# Computational notebook: a nanobody against a DUF3247 family protein

The target is a DUF3247 family protein from Xanthomonadaceae, possibly one domain of a longer chain. The binder is a nanobody, a single antibody domain that reads its target mainly through three loops, CDR1 to CDR3. Both chains are numbered sequentially, so binder numbers follow no antibody scheme.

Target sequence: MSKYADAVHTDPETIAALQAWLPHLPEQAQVLVLLDDGTQVSGTVSVRPTLQTFRDHHEHEGINGVLRLDDLLDPAQQHYIWLDRIREVQPLAPAS

Starting binder sequence: QVQLQESGGGLVQAGGSLRLSCAASERTDSFAAMGWFRQGPGKEREFAAAIIIRFGVTYYADSVKGRFTISRDNDKNTVYLQMNSLKPDDTAVYYCAAADPLSRGSVGDERYYAYWGQGTQVTVSS

Co-folded model of the target and the binder:
């Protein structure tokens, strides 16, 4: 099964930045995610994302990951977000 | 009804500065984002700048990066566009726009914005 991504990463600083998102995205967390194009997506993390090896469209291997959010208003609608497109993550339910 | 009113347009010489204001009839924290678009003579309307209200994060078109700054006032009912180092190519009608909290899409897409002002003319002379 081929895993392809529009972008893949091999530099340690970028991989560390991707890794740093994972503690903010535990399964069942409700989050608002801001993407690099200004798109805002709110939803529930269906499964904690992992970093995995992908190939880009030039067959170069590197690291990325996919976040799946079940839409907050329509849980049947799903969003698939590449971790390298994330600019901010904010929890929607405050800890109390 | 949400209403947006632009002000601060006018005639300015190249190299000069101008600050546009956009007053909203509601507090701006009731919007997902606010932005500025512009339409030059004989051109299609294009994205200039936006601010994501919840995060305070700003976005700019490449043609204005480093020269324009979008910001929001402390009372949270006005958004500004500070335009520095103005060029004749910046001549346009500038429109303020605001996105509904439930709007989806990128900040550069006109269809993302539900509310629009009537525009203010900026003319940059040589």

Everything below is computed: a structure prediction model supplies the poses, and its interface score, not an assay, settles each comparison.

## The site

The modelled site mixes greasy and polar surface. Target strand residues L32 and L34 lie near E88 and Q90, with R87 close by. Beside them run D37, G38 and Q40, while D71 and L73 mark another edge. In the starting binder, CDR2 covers the leucines with I52, R54, F55 and V57, and Y59 reaches L35, D37, G38 and R87. CDR3 brings L102 to L73, R104 to D71, and S106 and V107 to D37 and G38. A32 in CDR1 adds a backbone hydrogen bond to Q40. This design is the first running best.

## Y59K

The substitution Y59K, in CDR2, is predicted to impair binding severely. In the running best, Y59 packs on target D37, G38 and R87, and its side chain hydrogen-bonds to R87 and to the backbone of L35. With K59 the model finds no reliable placement for the binder. Lysine lacks the aromatic ring and brings a positive charge towards R87, a likely reason for the loss. Y59 stays.

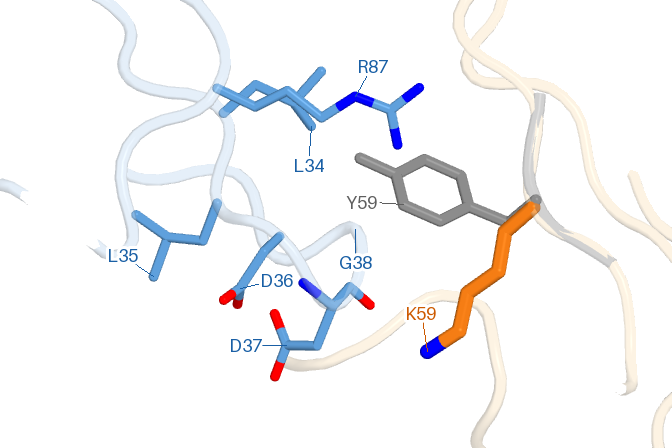
Y59K laid onto the earlier design's pose, with the old side chain in gray, the new one in orange and target residues, including L35, D37, G38 and R87, in blue. Each close-up shows one of several predicted models, with close polar atoms joined by dashes; some don't hold up in repeat predictions, and the text doesn't count them.

## Y59W

At the same CDR2 position, Y59W gives a mutant far inferior by the score. Tryptophan keeps an aromatic ring, yet the predicted complex again loses its definition, and the contacts of Y59 with L35, D37, G38 and R87 cannot be counted on. The larger side chain, without tyrosine's hydroxyl, probably suits this spot poorly. The running best is unchanged.

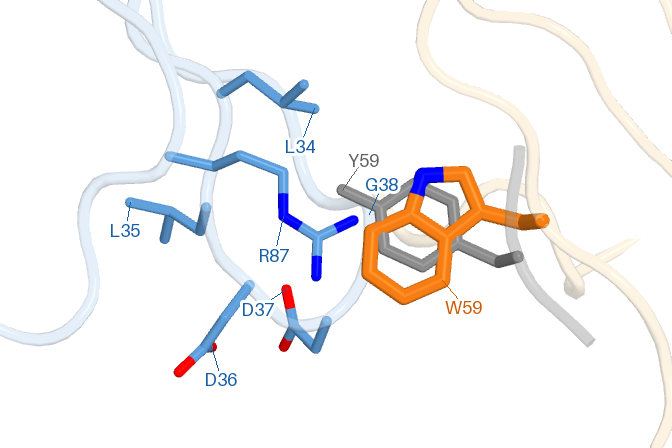
Close-up of Y59W with target residues L34, L35, D36, D37, G38 and R87.

## S106D

For S106D, in CDR3, predicted affinity is much lower. S106 is a small residue resting against target D37; with D106 in its place, the model no longer settles on a binding pose. Two acidic side chains close together would tend to repel, which plausibly explains the result. S106 is kept.

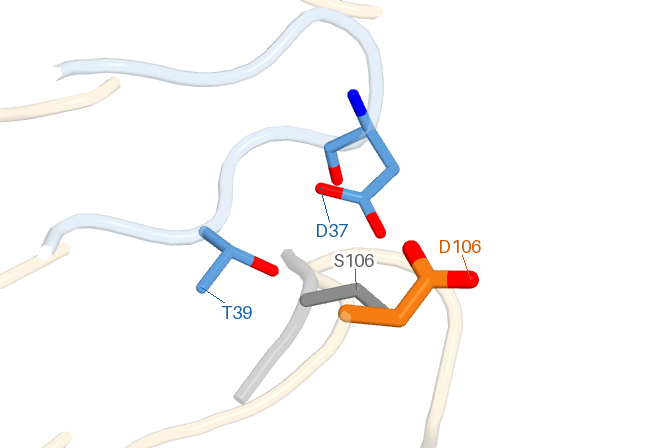
Close-up of S106D with target residues D37 and T39.

## A32N, Y59N and S106R

This mutant combines A32N in CDR1, Y59N in CDR2 and S106R in CDR3. It is far inferior to the running best by the score. Before the change, the backbone of A32 hydrogen-bonds to Q40, Y59 holds its cluster around R87, and S106 touches D37. Afterwards none of the three has a dependable modelled position. Asparagine at 59 is smaller and has no ring, but the three effects cannot be separated here. None is carried forward.

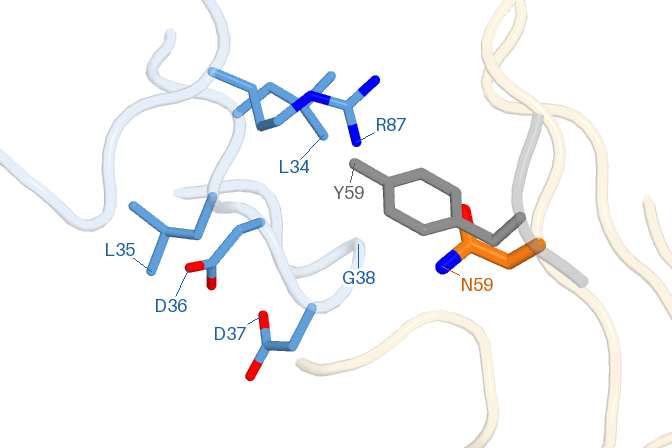
Close-up of Y59N, one of the three substitutions, with target residues L34, L35, D36, D37, G38 and R87.

## R104Y

R104Y, in CDR3, is predicted to improve binding, by a plain margin. R104 forms a salt bridge with target D71; Y104 gives that up and packs on T39, V41 and H79. Nearby, L102 gains contact with S42 and L92, and G105 gains a backbone-to-backbone hydrogen bond with Q40. I52 loses its packing on G38, and Y59 its packing on R87. An aromatic side chain probably suits this mixed surface better than a single charge pair. The running best now carries Y104.

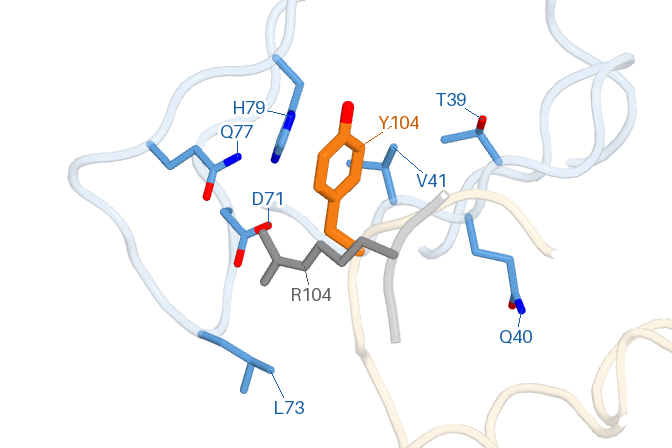
Close-up of R104Y with target residues including T39, V41, D71 and H79.

## S103K

With S103K, next door in CDR3, the mutant is superior by the score, again plainly so. The contacts do not explain why: both the old serine and the new lysine only graze target Q40 and L73. K103 joins Y104 in the running best, its benefit noted but unexplained.

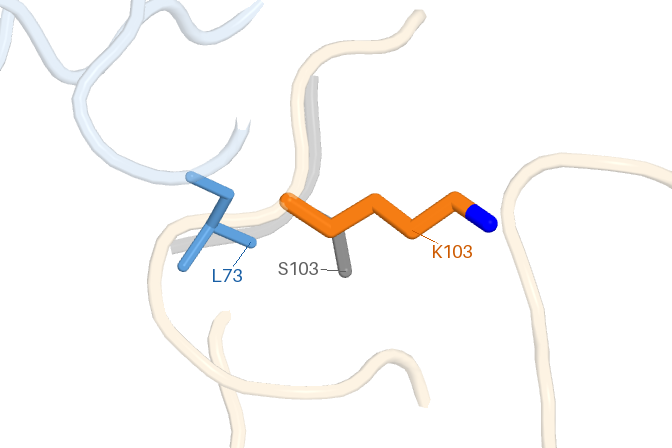
Close-up of S103K with target residue L73.

## V57R

Predicted affinity is higher for V57R, in CDR2, and the gain is plain. V57 packs on target L34. R57 keeps that contact, adds packing on R87 and forms a salt bridge with E88. It also sits near the like charge of R87, so the pairing with E88 probably outweighs some repulsion. The running best now holds R57, K103 and Y104.

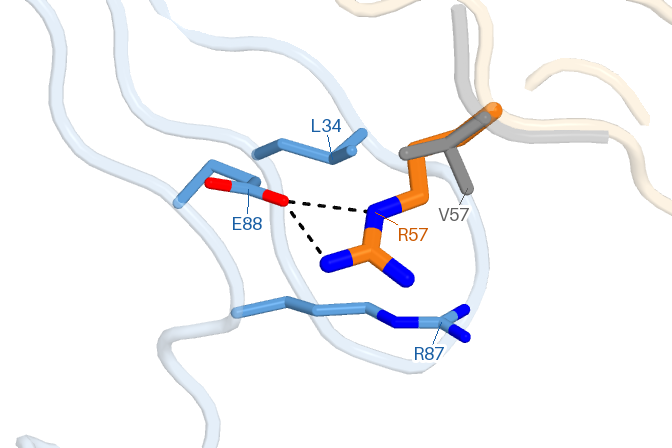
Close-up of V57R with target residues L34, R87 and E88.

## I52T, D100E and L102Y

Three substitutions enter together: I52T in CDR2, with D100E and L102Y in CDR3. The mutant is predicted to impair binding badly. I52 had packed on L34 and Q40, and L102 on S42, L73 and L92, while D100 had no steady target contact. None of the replacements has a trustworthy modelled position. Threonine offers less greasy surface than isoleucine, but this combination cannot assign blame. All three are dropped.

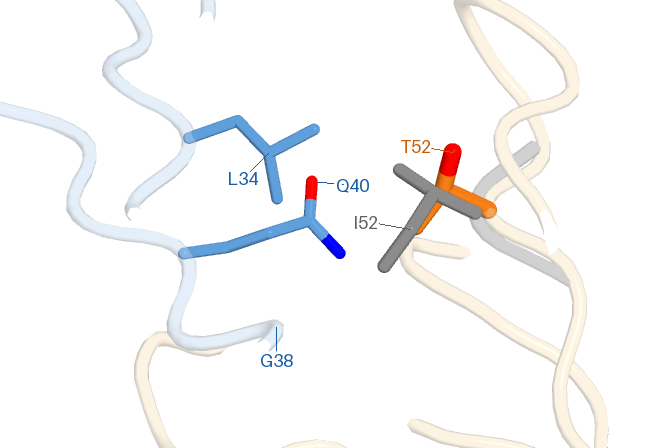
I52T, one of the three substitutions, laid onto the earlier design's pose with target residues L34, G38 and Q40.

## L102Y

L102Y alone, in CDR3, scores far below the running best. The whole predicted pose shifts, and Y102 ends up without steady target contact, whereas L102 packs on S42, L73 and L92. Tyrosine is bulkier and more polar than leucine, so it may not fit this arrangement of the loops. L102 remains.

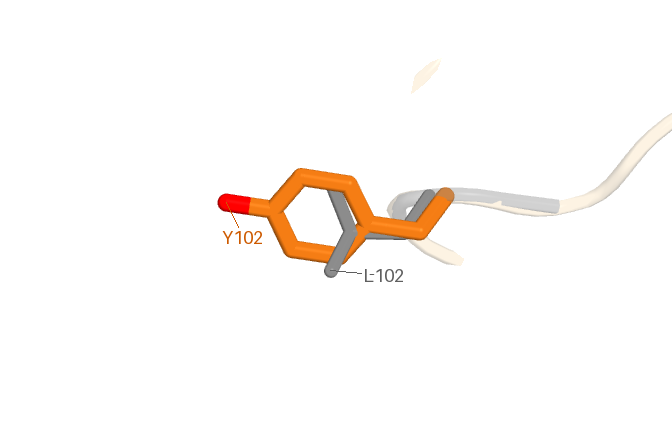
L102Y with the old binder laid onto the new pose, where no target residue is close enough to be drawn.

## I52T, R54V and L102Y

Here I52T and R54V in CDR2 are combined with L102Y in CDR3. This mutant is far superior by the score. T52 keeps packing on Q40 but leaves L34. V54 stays on L32, giving up R54's packing and hydrogen bond with Q90. Y102 holds S42, L73 and L92 and adds L72, while F55 gains V89. The broader aromatic contact at 102 is a plausible contributor, but L102Y failed alone, so its value depends on its partners; the separate effects of I52T and R54V remain open. The running best takes on all three, alongside R57, K103 and Y104.

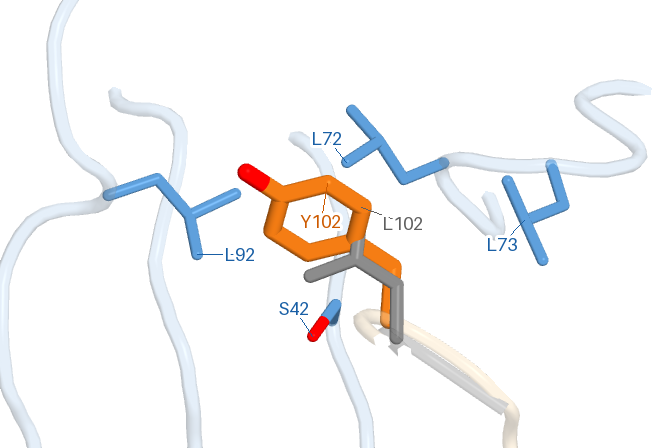
Close-up of L102Y, one of the three substitutions, with target residues S42, L72, L73 and L92.

## R57M, Y104H and V107S

This mutant joins R57M in CDR2 to Y104H and V107S in CDR3. Predicted affinity is far lower. M57 keeps L34 but loses R87 and the salt bridge with E88; H104 keeps V41 and H79 but loses T39; S107 retains its backbone hydrogen bond with G38 but not the packing. V54 gains Q90, and Y59 loses D37. Reduced packing across the interface may contribute, though no single substitution can be held responsible. The running best stands.

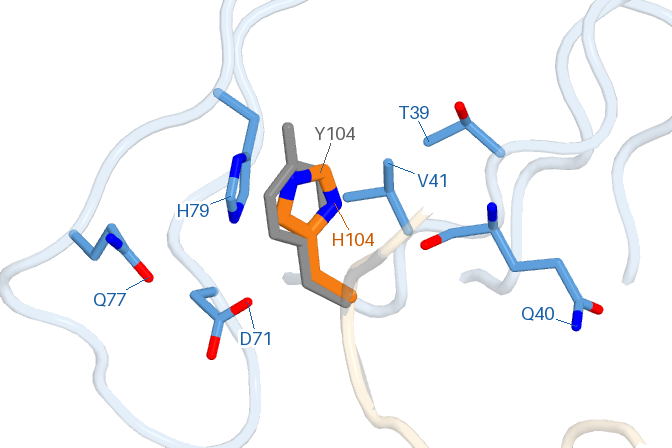
Close-up of Y104H, one of the three substitutions, with target residues including T39, V41 and H79.

## Y112F

Y112F, late in CDR3, is predicted to impair binding, a plain loss rather than a severe one. Y112 hydrogen-bonds to target Q40; F112 merely skims it. Phenylalanine keeps the ring but lacks the hydroxyl, so the missing polar contact probably accounts for the drop. Y112 is retained.

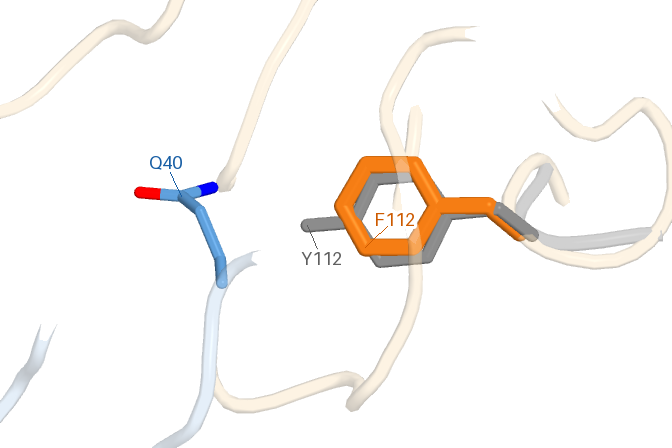
Close-up of Y112F with target residue Q40.

## Y104R

Y104R, in CDR3, yields a mutant far inferior by the score. Y104 packs on T39, V41 and H79; with R104 the model loses a dependable pose. Arginine once paired with D71 here, but in the present design a charged, non-aromatic chain probably replaces the tyrosine's packing poorly. Y104 stays.

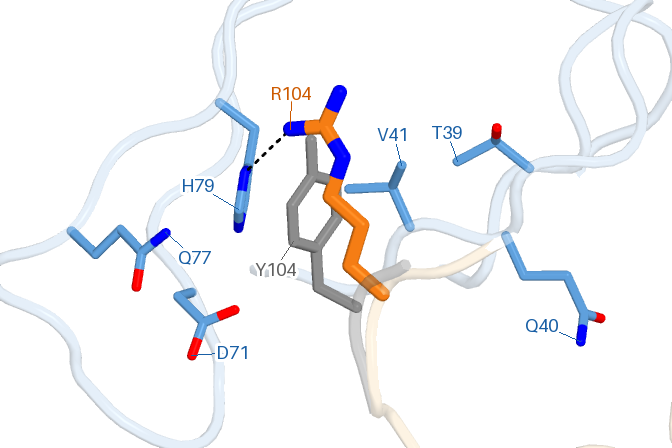
Close-up of Y104R with target residues including T39, V41, D71 and H79.

## R57S

R57S, in CDR2, leaves predicted affinity about where it was. S57 only brushes L34 and R87, and the salt bridge with E88 is gone. Removing the arginine also removes its like-charge proximity to R87, so the two effects may roughly cancel. With no clear gain, R57 stays in the running best.

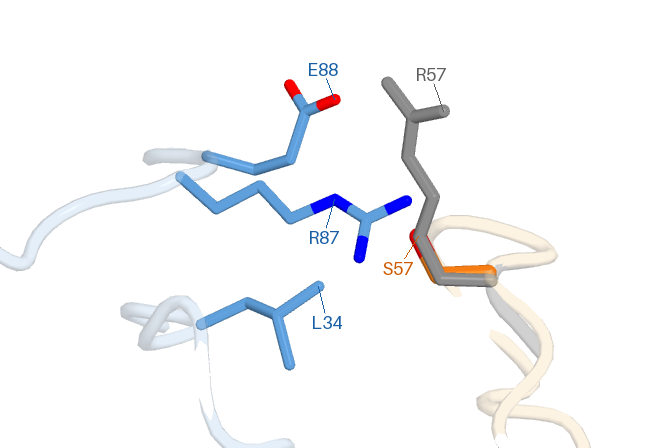
Close-up of R57S with target residues L34, R87 and E88.

## F55L, Y59F and G105R

F55L and Y59F in CDR2 are paired with G105R in CDR3. The mutant is predicted to bind far worse. F55 had covered L32, L34, E88, V89 and Q90; Y59 had packed on D37 and G38 and hydrogen-bonded to R87; G105 had joined Q40 backbone to backbone. None of these contacts survives in a reliable pose. Lost aromatic area at 55 and a lost hydroxyl at 59 are possible causes, but they cannot be disentangled from G105R. The running best is unchanged.

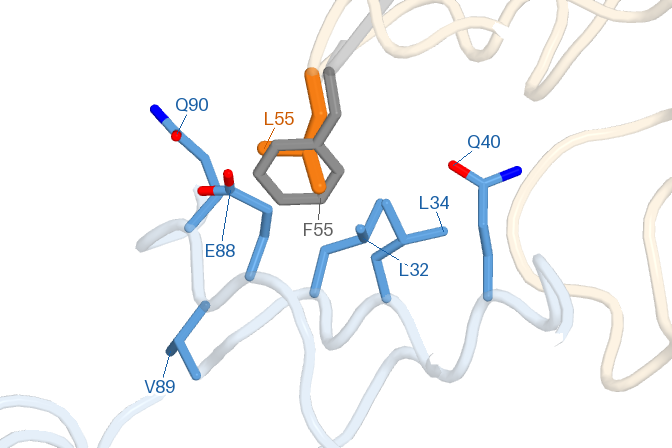
Close-up of F55L, one of the three substitutions, with target residues L32, L34, Q40, E88, V89 and Q90.

## Y102V

By the score, Y102V in CDR3 is far inferior. Y102 packs on S42, L72, L73 and L92, and with V102 the binder has no well-defined predicted placement. Valine is greasy but much smaller, so it probably leaves this patch underfilled. Y102 is kept.

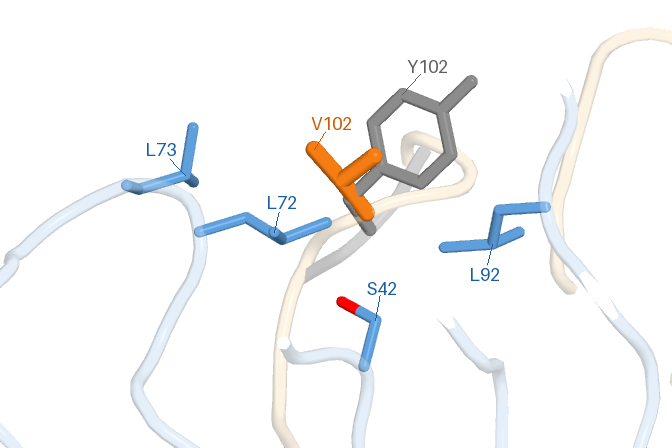
Close-up of Y102V with target residues S42, L72, L73 and L92.

## S106R

S106R, in CDR3, is predicted to make essentially no difference. S106 lies lightly against D37, G38 and T39, whereas R106 packs on D37. At the same time Y59 loses its own packing on D37, so one contact may simply offset the other. S106 remains in the running best.

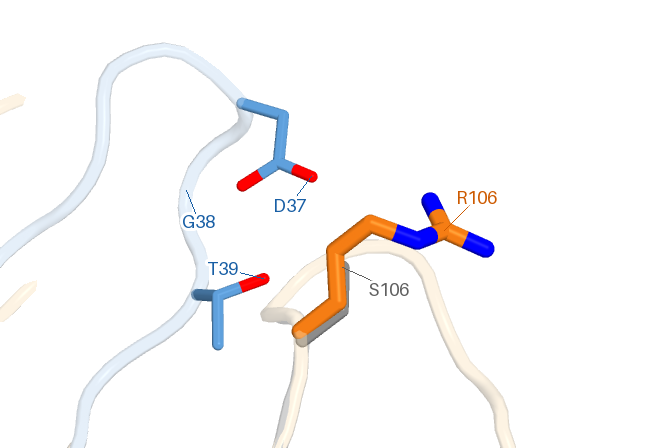
Close-up of S106R with target residues D37, G38 and T39.

## Y104N

For Y104N, in CDR3, predicted affinity is far lower. N104 still packs on V41 and its side chain hydrogen-bonds to H79 and to the backbone of S42, but contact with T39 goes. V54 gains Q90; Y59 loses D37, and V107 loses both its packing and its backbone hydrogen bond with G38. The new polar contacts apparently do not repay the lost aromatic packing and the loosened surroundings. Y104 stays.

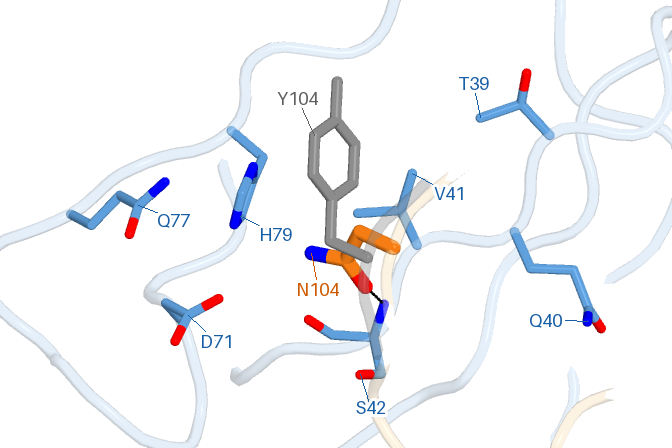
Close-up of Y104N with target residues including T39, V41, S42 and H79.

## Y102N

Y102N, in CDR3, is predicted to impair binding severely. The contacts of Y102 with S42, L72, L73 and L92 give way to an unresolved pose. Asparagine is small, polar and ringless, so it is probably a weak substitute against three leucines. The running best keeps Y102.

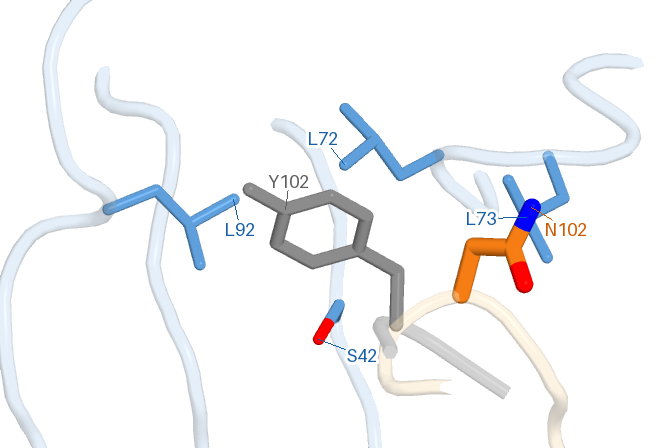
Y102N laid onto the earlier design's pose with target residues S42, L72, L73 and L92.

## The overall best

The best design is the one carrying I52T, R54V, V57R, L102Y, S103K and R104Y. Its predicted interface is confident, and it scores far above the starting design.

Final binder sequence: QVQLQESGGGLVQAGGSLRLSCAASERTDSFAAMGWFRQGPGKEREFAAAITIVFGRTYYADSVKGRFTISRDNDKNTVYLQMNSLKPDDTAVYYCAAADPYKYGSVGDERYYAYWGQGTQVTVSS

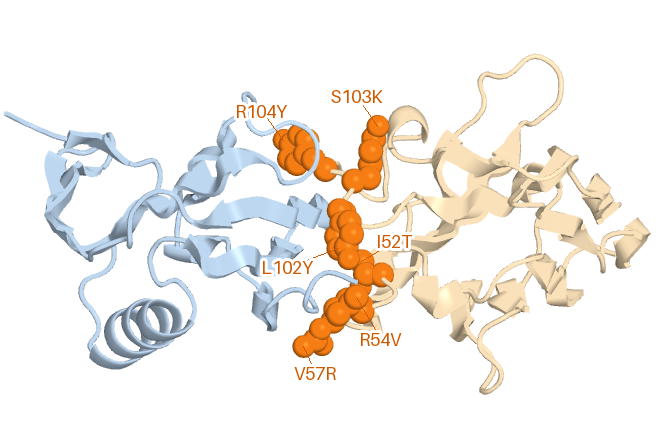
The whole final complex, with the target in pale blue, the binder in pale orange and the side chains that differ from the start as orange spheres.

## What this target wants from a binder

The predictions favor a tyrosine-rich CDR3. At 104, tyrosine suits T39, V41 and H79; arginine and asparagine score far lower in the later design. At 102, tyrosine suits S42 and the leucines L72, L73 and L92, but only in the right setting: alone it fails, with I52T and R54V it succeeds, and once there it tolerates neither valine nor asparagine. At 112, the hydroxyl facing Q40 appears worth keeping.

In CDR2, the predictions favor tyrosine at 59, near D37, G38 and R87. Lysine and tryptophan both fail there in the starting design; asparagine and phenylalanine were tried only in combinations. F55 covers the L32 and L34 surface, though its own importance is not isolated. Position 57 is more forgiving: arginine helps when it replaces valine, yet serine later does equally well.

Near D37, position 106 accepts serine or arginine in the final setting, while aspartate fails in the starting one, so added negative charge is best avoided. Lysine at 103 is favored without a visible reason. Backbone hydrogen bonds from A32 and G105 to Q40, and from V107 to G38, complete the modelled interface; keeping the loops that present them intact looks prudent, though no single substitution tests those three positions.